The site on this target poses a mixed chemical problem. A loop bearing isoleucine and phenylalanine leads into a helix where methionine sits among lysines and an arginine, and a neighboring helix adds polar amides. A binder has to cover greasy side chains while accommodating the charges and backbone groups around them.

The target is an ACB domain-containing protein from Cuscuta sect. Cleistogrammica, possibly just one domain of it: MGLKEEFEEHAAKAKLLPESTPNEDQLILYGLYKQATVGKVNTDRPGIFSMKERAKWDAWKAVEGKTKDEAMNDYITKVKALHETATSS

The starting binder is a nanobody: DVQLVESGGGLVNPGGSLRLSCAASGRPFSRRAYGWFRQAPGKEREFVVAISPDGEKEDAVSLEGRFTISRDNAKNTVYLQINSLRPEDTAVYYCASQVFRGINSDDPDDDIIYWGQGTLVTVSS

The predicted pose of the binder on its target:
Amino acid sequence: MGLKEEFEEHAAKAKLLPESTPNEDQLILYGLYKQATVGKVNTDRPGIFSMKERAKWDAWKAVEGKTKDEAMNDYITKVKALHETATSS
Amino acid sequence: DVQLVESGGGLVNPGGSLRLSCAASGRPFSRRAYGWFRQAPGKEREFVVAISPDGEKEDAVSLEGRFTISRDNAKNTVYLQINSLRPEDTAVYYCASQVFRGINSDDPDDDIIYWGQGTLVTVSS
């Protein structure tokens, strides 16, 4: 299975993560997903009174130094780790 | 739940200065963004300044740096310093607050802005 196919598989699996998944981890996944699919941030940073969009943008900005392939690999690794935590009791 | 109470408005001469206060209730104060908006008679409410939870500041470029926001976490109070007042600054000034609840929240109240009742600033002509 190729990298892009594995990435897409794990993007689908990420939707199955529980709602209790920490917000910080969900933002990390969001940023890596954007870096993997779009590349570097290409919009201006949202204003202070758009806190949700600003947090999402900052998460994307934080990973702009990664190549798309690096972001795909990191995304896959993170999704696997979060599912492993979610299945532990 | 946040309640915001502004104070410090009044009548001032052109070129003067004024400091507005906004007492915030509801925890946690330090995790919220705060800002000031104003509404002049017959105009829409407009953004003036904001301060992020970590102290980053943003201002409306058209106001040329005359408006400065600060926060005192120990007193749960936000301030607006207004310098070089002009007659066109006459408005009701509103304190505002926002909190981020989560990236995947389905809460319809996500990114709700909470407003105070406002304090009137009048700059004599």

Residues are numbered sequentially along each chain, not by an antibody scheme. All structures and binding outcomes here are computed, not measured. Each step is compared with the parent sequence, meaning the best design up to that point.

## Step 1: S52L

Binder Ser52, in CDR2, rests against target Ile48. Replacing it with leucine is computed to be strongly unfavorable, and the variant has no reliable bound pose. Leucine might seem a natural partner for isoleucine, but there is probably too little room for it.

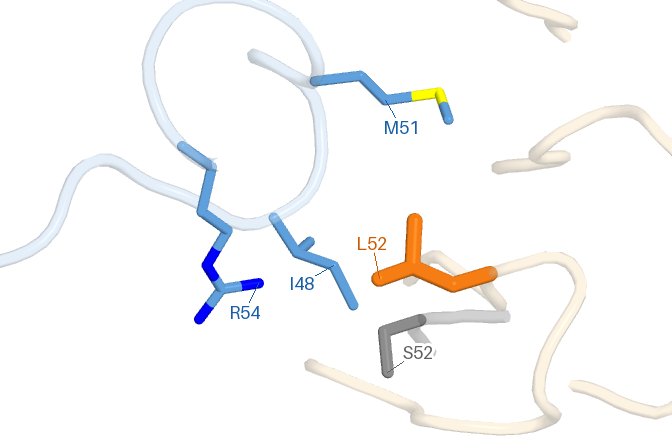
S52L near target Ile48, Met51 and Arg54, with the old side chain in gray, the new one in orange and target residues in blue. Throughout, dashed lines are the polar contacts of just the one model drawn; the text follows the consensus of the predictions, so the two can differ.

## Step 2: N104R

In CDR3, Asn104 lies against target Gln26 and hydrogen-bonds to it. N104R is predicted to strengthen binding and enters the parent sequence. Arginine keeps the packing on Gln26 but donates its hydrogen bond to the backbone of target Leu17. Its length likely lets it serve both the helix and the adjacent loop.

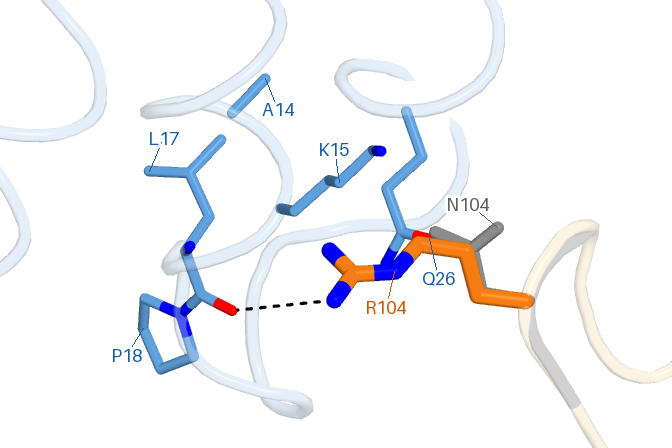
N104R with target Leu17, Pro18 and Gln26.

## Step 3: Y34N, E56Y and F100L

Tyr34 in CDR1 grazes target Phe49, Glu56 in CDR2 forms salt bridges with Arg45 and Arg54, and Phe100 in CDR3 covers Asn23, Met51, Lys52 and Ala55. The triple variant is a poorer predicted binder. Asn34 still only grazes Phe49, Tyr56 loses both salt bridges, and Leu100 retains just Met51 and Lys52. Binder Ile103 also loses its backbone hydrogen bond to target Asn23. Lost charge pairing and reduced coverage may both contribute.

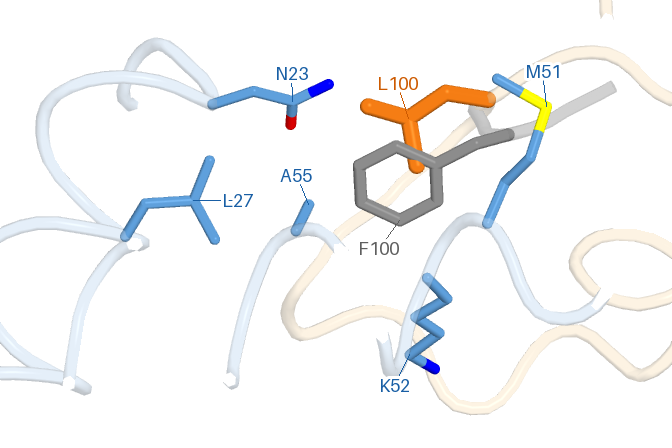
F100L with target Asn23, Leu27, Met51, Lys52 and Ala55.

## Step 4: D106T

Asp106 in CDR3 has no consistent target contact in this parent, though it lies near the like-charged target Glu19 in the starting complex. The predicted effect of D106T is neutral, so aspartate stays. Threonine finds no partner either, suggesting that this charge costs little.

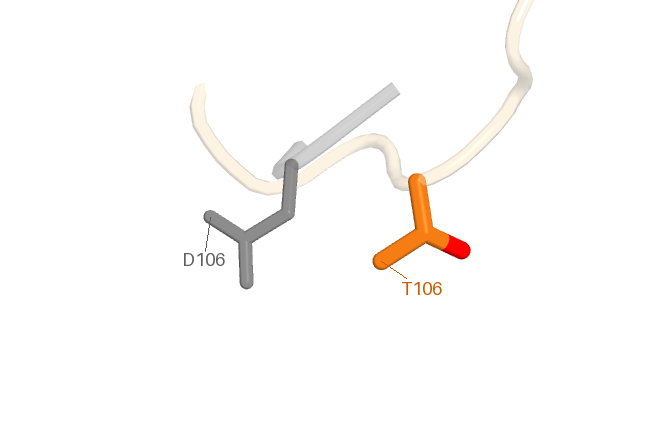
D106T, with no target residue close enough to be drawn.

## Step 5: G35V, K57V and Q98Y

Gly35 in CDR1 and Lys57 in CDR2 lightly touch target Phe49 and Ile48, respectively. Gln98 in CDR3 packs against Phe49 and Met51 and hydrogen-bonds to the backbone of both. The variant is expected to be a much weaker binder, and no dependable complex emerges. Added bulk at 35 and 98 could crowd Phe49, and tyrosine is unlikely to reproduce the amide's bonds, but the three effects cannot be separated.

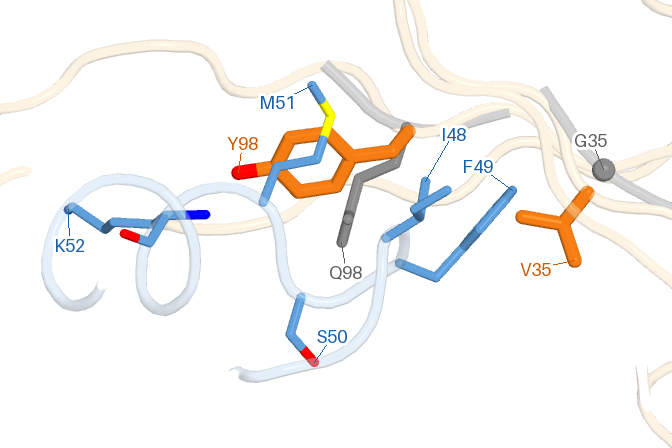
Q98Y and G35V, laid onto the parent's pose, with target Ile48, Phe49 and Met51.

## Step 6: Q98N, V99L and R101L

These substitutions all fall in CDR3, where Gln98 bonds to the target's Phe49 and Met51 backbone, Val99 brushes Met51, and Arg101 has no lasting contact. The result is a better predicted binder and becomes the parent sequence.

Asn98 keeps the hydrogen bond and packing with Phe49 but lets go of Met51. Leu99 and Leu101 only skim Met51 and Asn23. Binder Glu56 trades its Arg45 salt bridge for packing on Ile48. The contacts do not clearly explain the gain. A shorter amide may fit better, or removing an arginine may help near a lysine-rich surface.

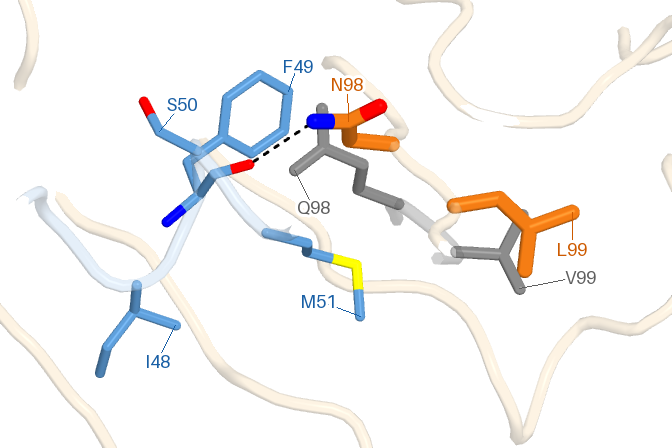
Q98N and V99L with target Phe49, Ser50 and Met51.

## Step 7: A96V, S97G and N98R

In CDR3, Ala96 packs against target Phe49, Ser97 just reaches it, and Asn98 both contacts it and bonds to its backbone. Together the substitutions are predicted to weaken binding severely, leaving no credible pose. Valine and arginine may overfill the space around Phe49, while glycine could loosen the base of the binder's loop.

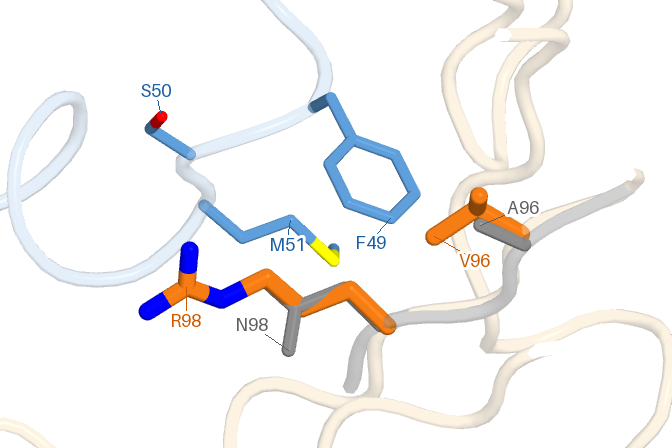
N98R and A96V, laid onto the parent's pose, with target Phe49, Ser50 and Met51.

## Step 8: I103L

Ile103 in CDR3 sits against target Gln26, Leu27 and Tyr30, with its backbone hydrogen-bonded to Asn23. I103L is computed to be favorable and is carried forward. Leucine preserves the hydrogen bond and the Gln26 and Leu27 contacts, exchanging Tyr30 for Lys52 and Lys56. Moving the branch point outward probably suits the space between the two helices, where lysine's carbon chain offers a nonpolar surface.

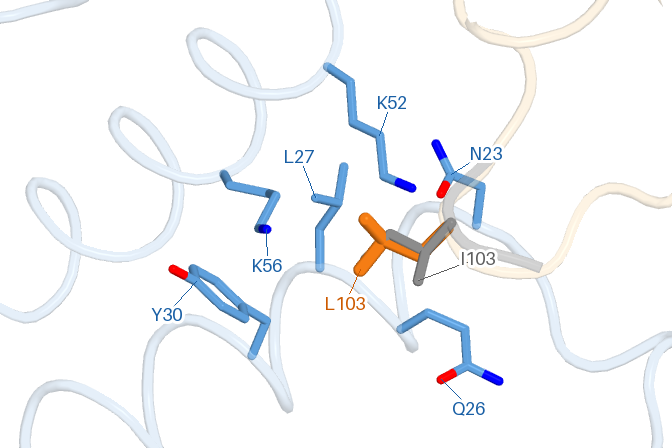
I103L with target Asn23, Gln26, Leu27, Tyr30, Lys52 and Lys56.

## Step 9: A96V, N98S and L99I

Ala96 and Asn98 both lean on target Phe49, with Asn98 bonded to its backbone, while Leu99 brushes Met51. The predicted effect is strongly negative. Val96 still contacts Phe49 and Ile99 still brushes Met51. Ser98 packs against both but lacks the hydrogen bond, and binder Asp111 loses its salt bridge to target Lys52. These polar losses are plausible causes, although a tight fit at Val96 could also matter.

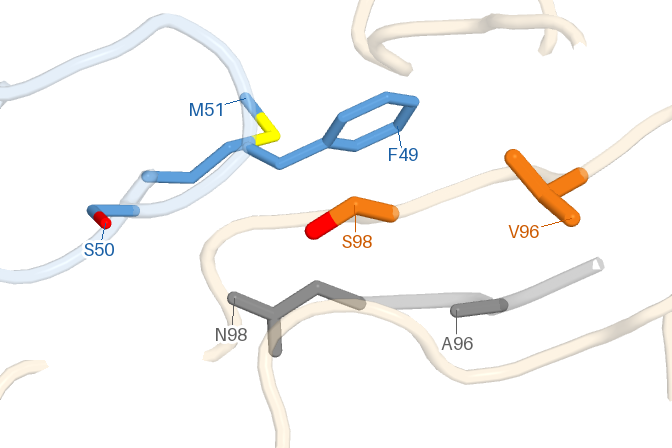
N98S and A96V with target Phe49, Ser50 and Met51.

## Step 10: Y34E, G102L and L103T

Tyr34 has marginal contact with target Phe49, as CDR3's Gly102 does with Asn23. Leu103 bonds through its backbone to Asn23 and lies against Gln26, Leu27, Lys52 and Lys56. This combination is a far poorer predicted binder, with no trustworthy pose. Threonine offers less nonpolar surface, losing glycine may distort the loop, and a charge at 34 may disturb the nanobody itself.

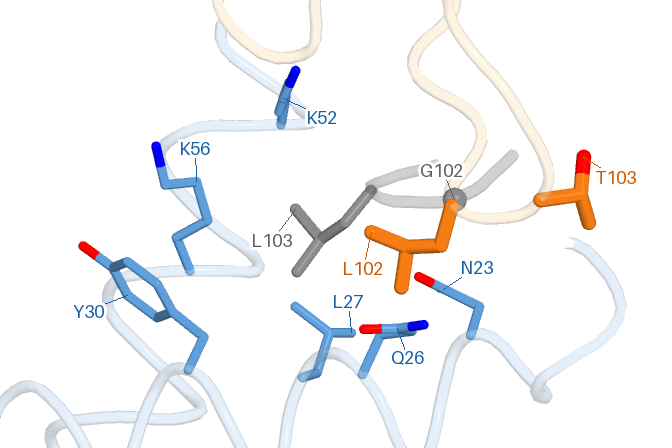
L103T and G102L, laid onto the parent's pose, with target Asn23, Gln26, Leu27, Lys52 and Lys56.

## Step 11: Y34L

Tyr34, at the fringe of target Phe49, is now changed alone. Y34L is predicted to weaken binding and is not kept. Leucine touches Phe49 just as lightly, and binder Glu58 gains a contact with target Gly47. Neither observation accounts for the decline.

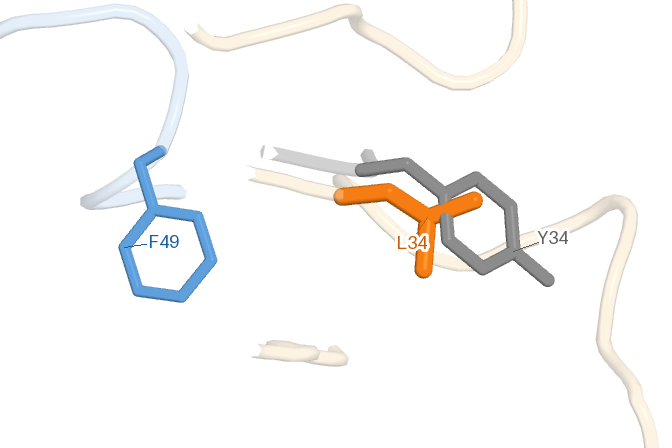
Y34L beside target Phe49.

## Step 12: K57W, S97V and G102S

Lys57, Ser97 and Gly102 make only glancing contacts, with target Ile48, Phe49 and Asn23 respectively. Changing them together is computed to be highly unfavorable. The replacements remain peripheral, but binder Phe100 loses target Ala55, Leu103 loses Lys56, and Asp110 comes close to the like-charged target Glu53. This suggests an indirect cost from a shift in CDR3.

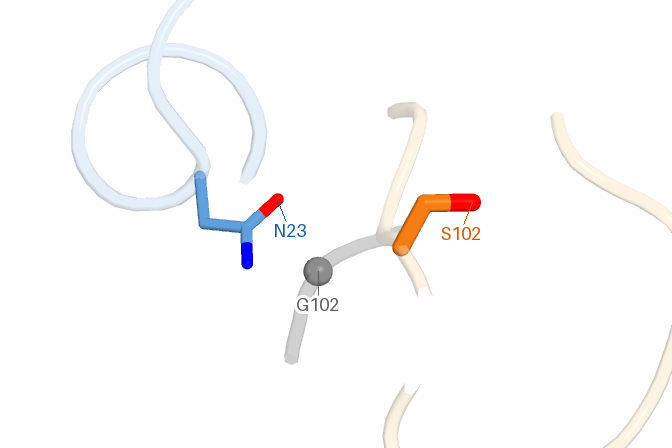
G102S beside target Asn23.

## Step 13: A96Q

The methyl group of Ala96 sits against target Phe49. With glutamine there, the design is expected to be a much weaker binder, and no convincing complex forms in the model. A longer, polar side chain probably cannot share the space that the ring occupies.

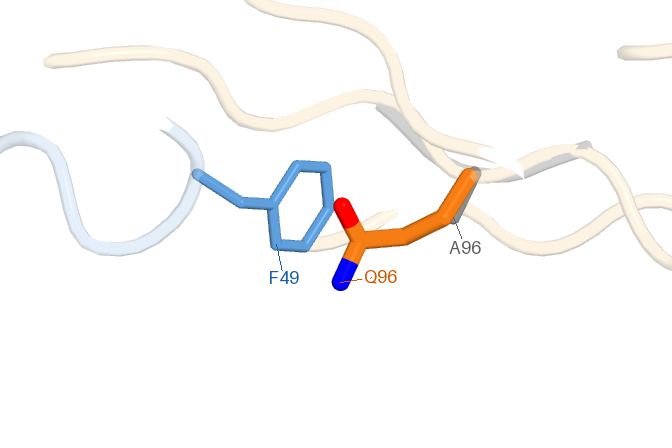
A96Q, laid onto the parent's pose, beside target Phe49.

## Step 14: F100P

In this parent, Phe100 spans target Leu27, Met51, Lys52 and Ala55. The predicted effect of F100P is large and negative, and the pose becomes uncertain. Proline removes a broad ring and constrains the backbone, so both packing and loop shape are likely to suffer.

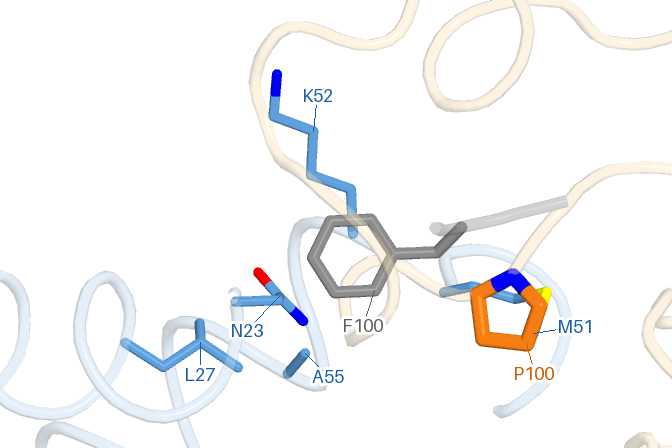
F100P, laid onto the parent's pose, with target Leu27, Met51, Lys52 and Ala55.

## Step 15: P28L, Y34L and G55D

Pro28 in CDR1 and Gly55 in CDR2 have no regular contact with the target, and Tyr34 grazes its Phe49. The set is predicted to strengthen binding and becomes the parent sequence. Leu28 and Asp55 make no steady contacts, and Leu34 stays marginal, so the interface offers no direct explanation. Since Y34L alone is unfavorable in the model, the gain presumably depends on one or both companions, perhaps through loop shape or added negative charge.

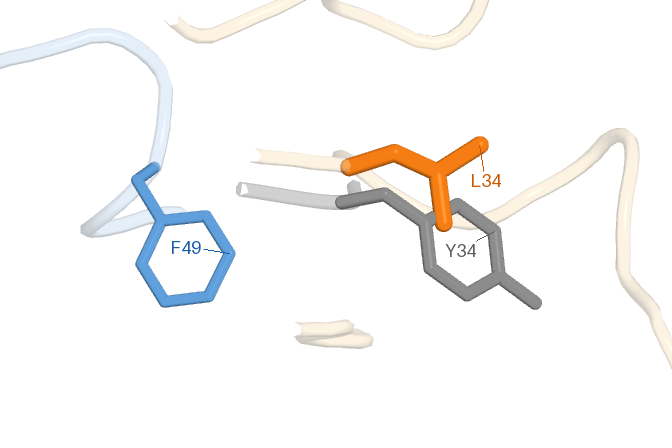
Y34L beside target Phe49.

## Step 16: A33K, A96I and I113Y

Ala33 in CDR1 contacts target Phe49 and Met51, while Ala96 and Ile113 in CDR3 also border Phe49. The variant is a much poorer predicted binder and yields no reliable pose. All three side chains grow around the same ring, which makes crowding a likely cause.

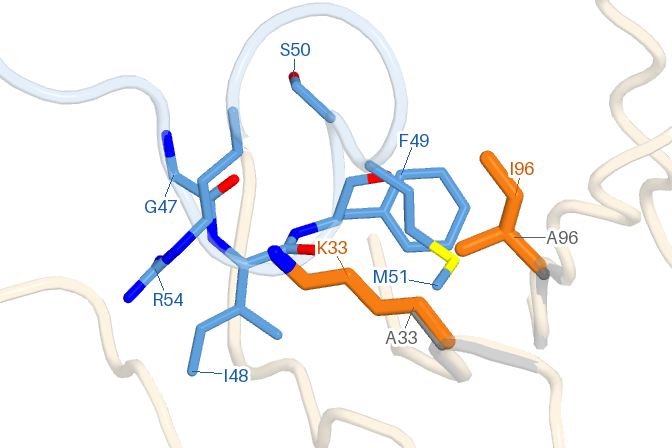
A33K and A96I, laid onto the parent's pose, with target Ile48, Phe49 and Met51.

## The resulting design

The best design comes from step 15 and carries P28L, Y34L, G55D, Q98N, V99L, R101L, I103L and N104R. It is a far better predicted binder than the start, with a confidently modelled interface.

Its sequence is: DVQLVESGGGLVNPGGSLRLSCAASGRLFSRRALGWFRQAPGKEREFVVAISPDDEKEDAVSLEGRFTISRDNAKNTVYLQINSLRPEDTAVYYCASNLFLGLRSDDPDDDIIYWGQGTLVTVSS

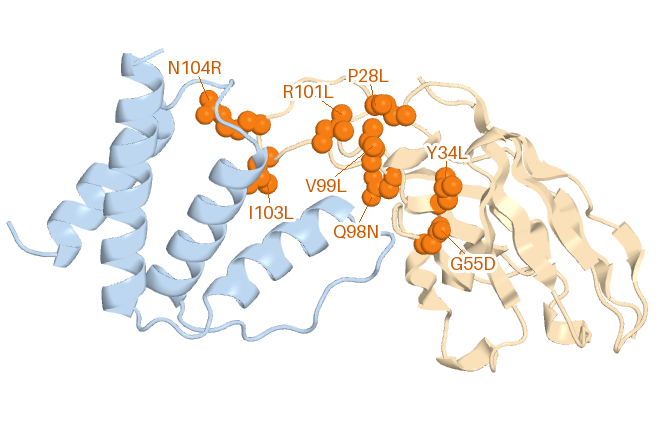
The whole final complex, with the target in pale blue, the binder in pale orange and side chains that differ from the start as orange spheres.

The predictions favor a snug nonpolar pocket for target Phe49, lined by binder Ala33, Phe37, Ala96 and Ile113, with an amide at 98 bonding to the target backbone. Beside it, binder Ala50, Glu56 and Glu58 hold target Ile48, and Pro53 meets Met51. Against the helices, the favored residues are a broad ring at 100, leucine at 103, and arginine at 104 reaching the backbone of target Leu17. Binder Glu56 and Asp111 supply acidic partners for target Arg54 and Lys52.

The predictions argue against leucine at binder position 52, glutamine at 96 and proline at 100. On evidence from combined substitutions, they also discourage other bulk around target Phe49 and the loss of the amide at 98 or the glycine at 102. Positions with little target contact can still shift predicted binding, so they are best judged both alone and in combination.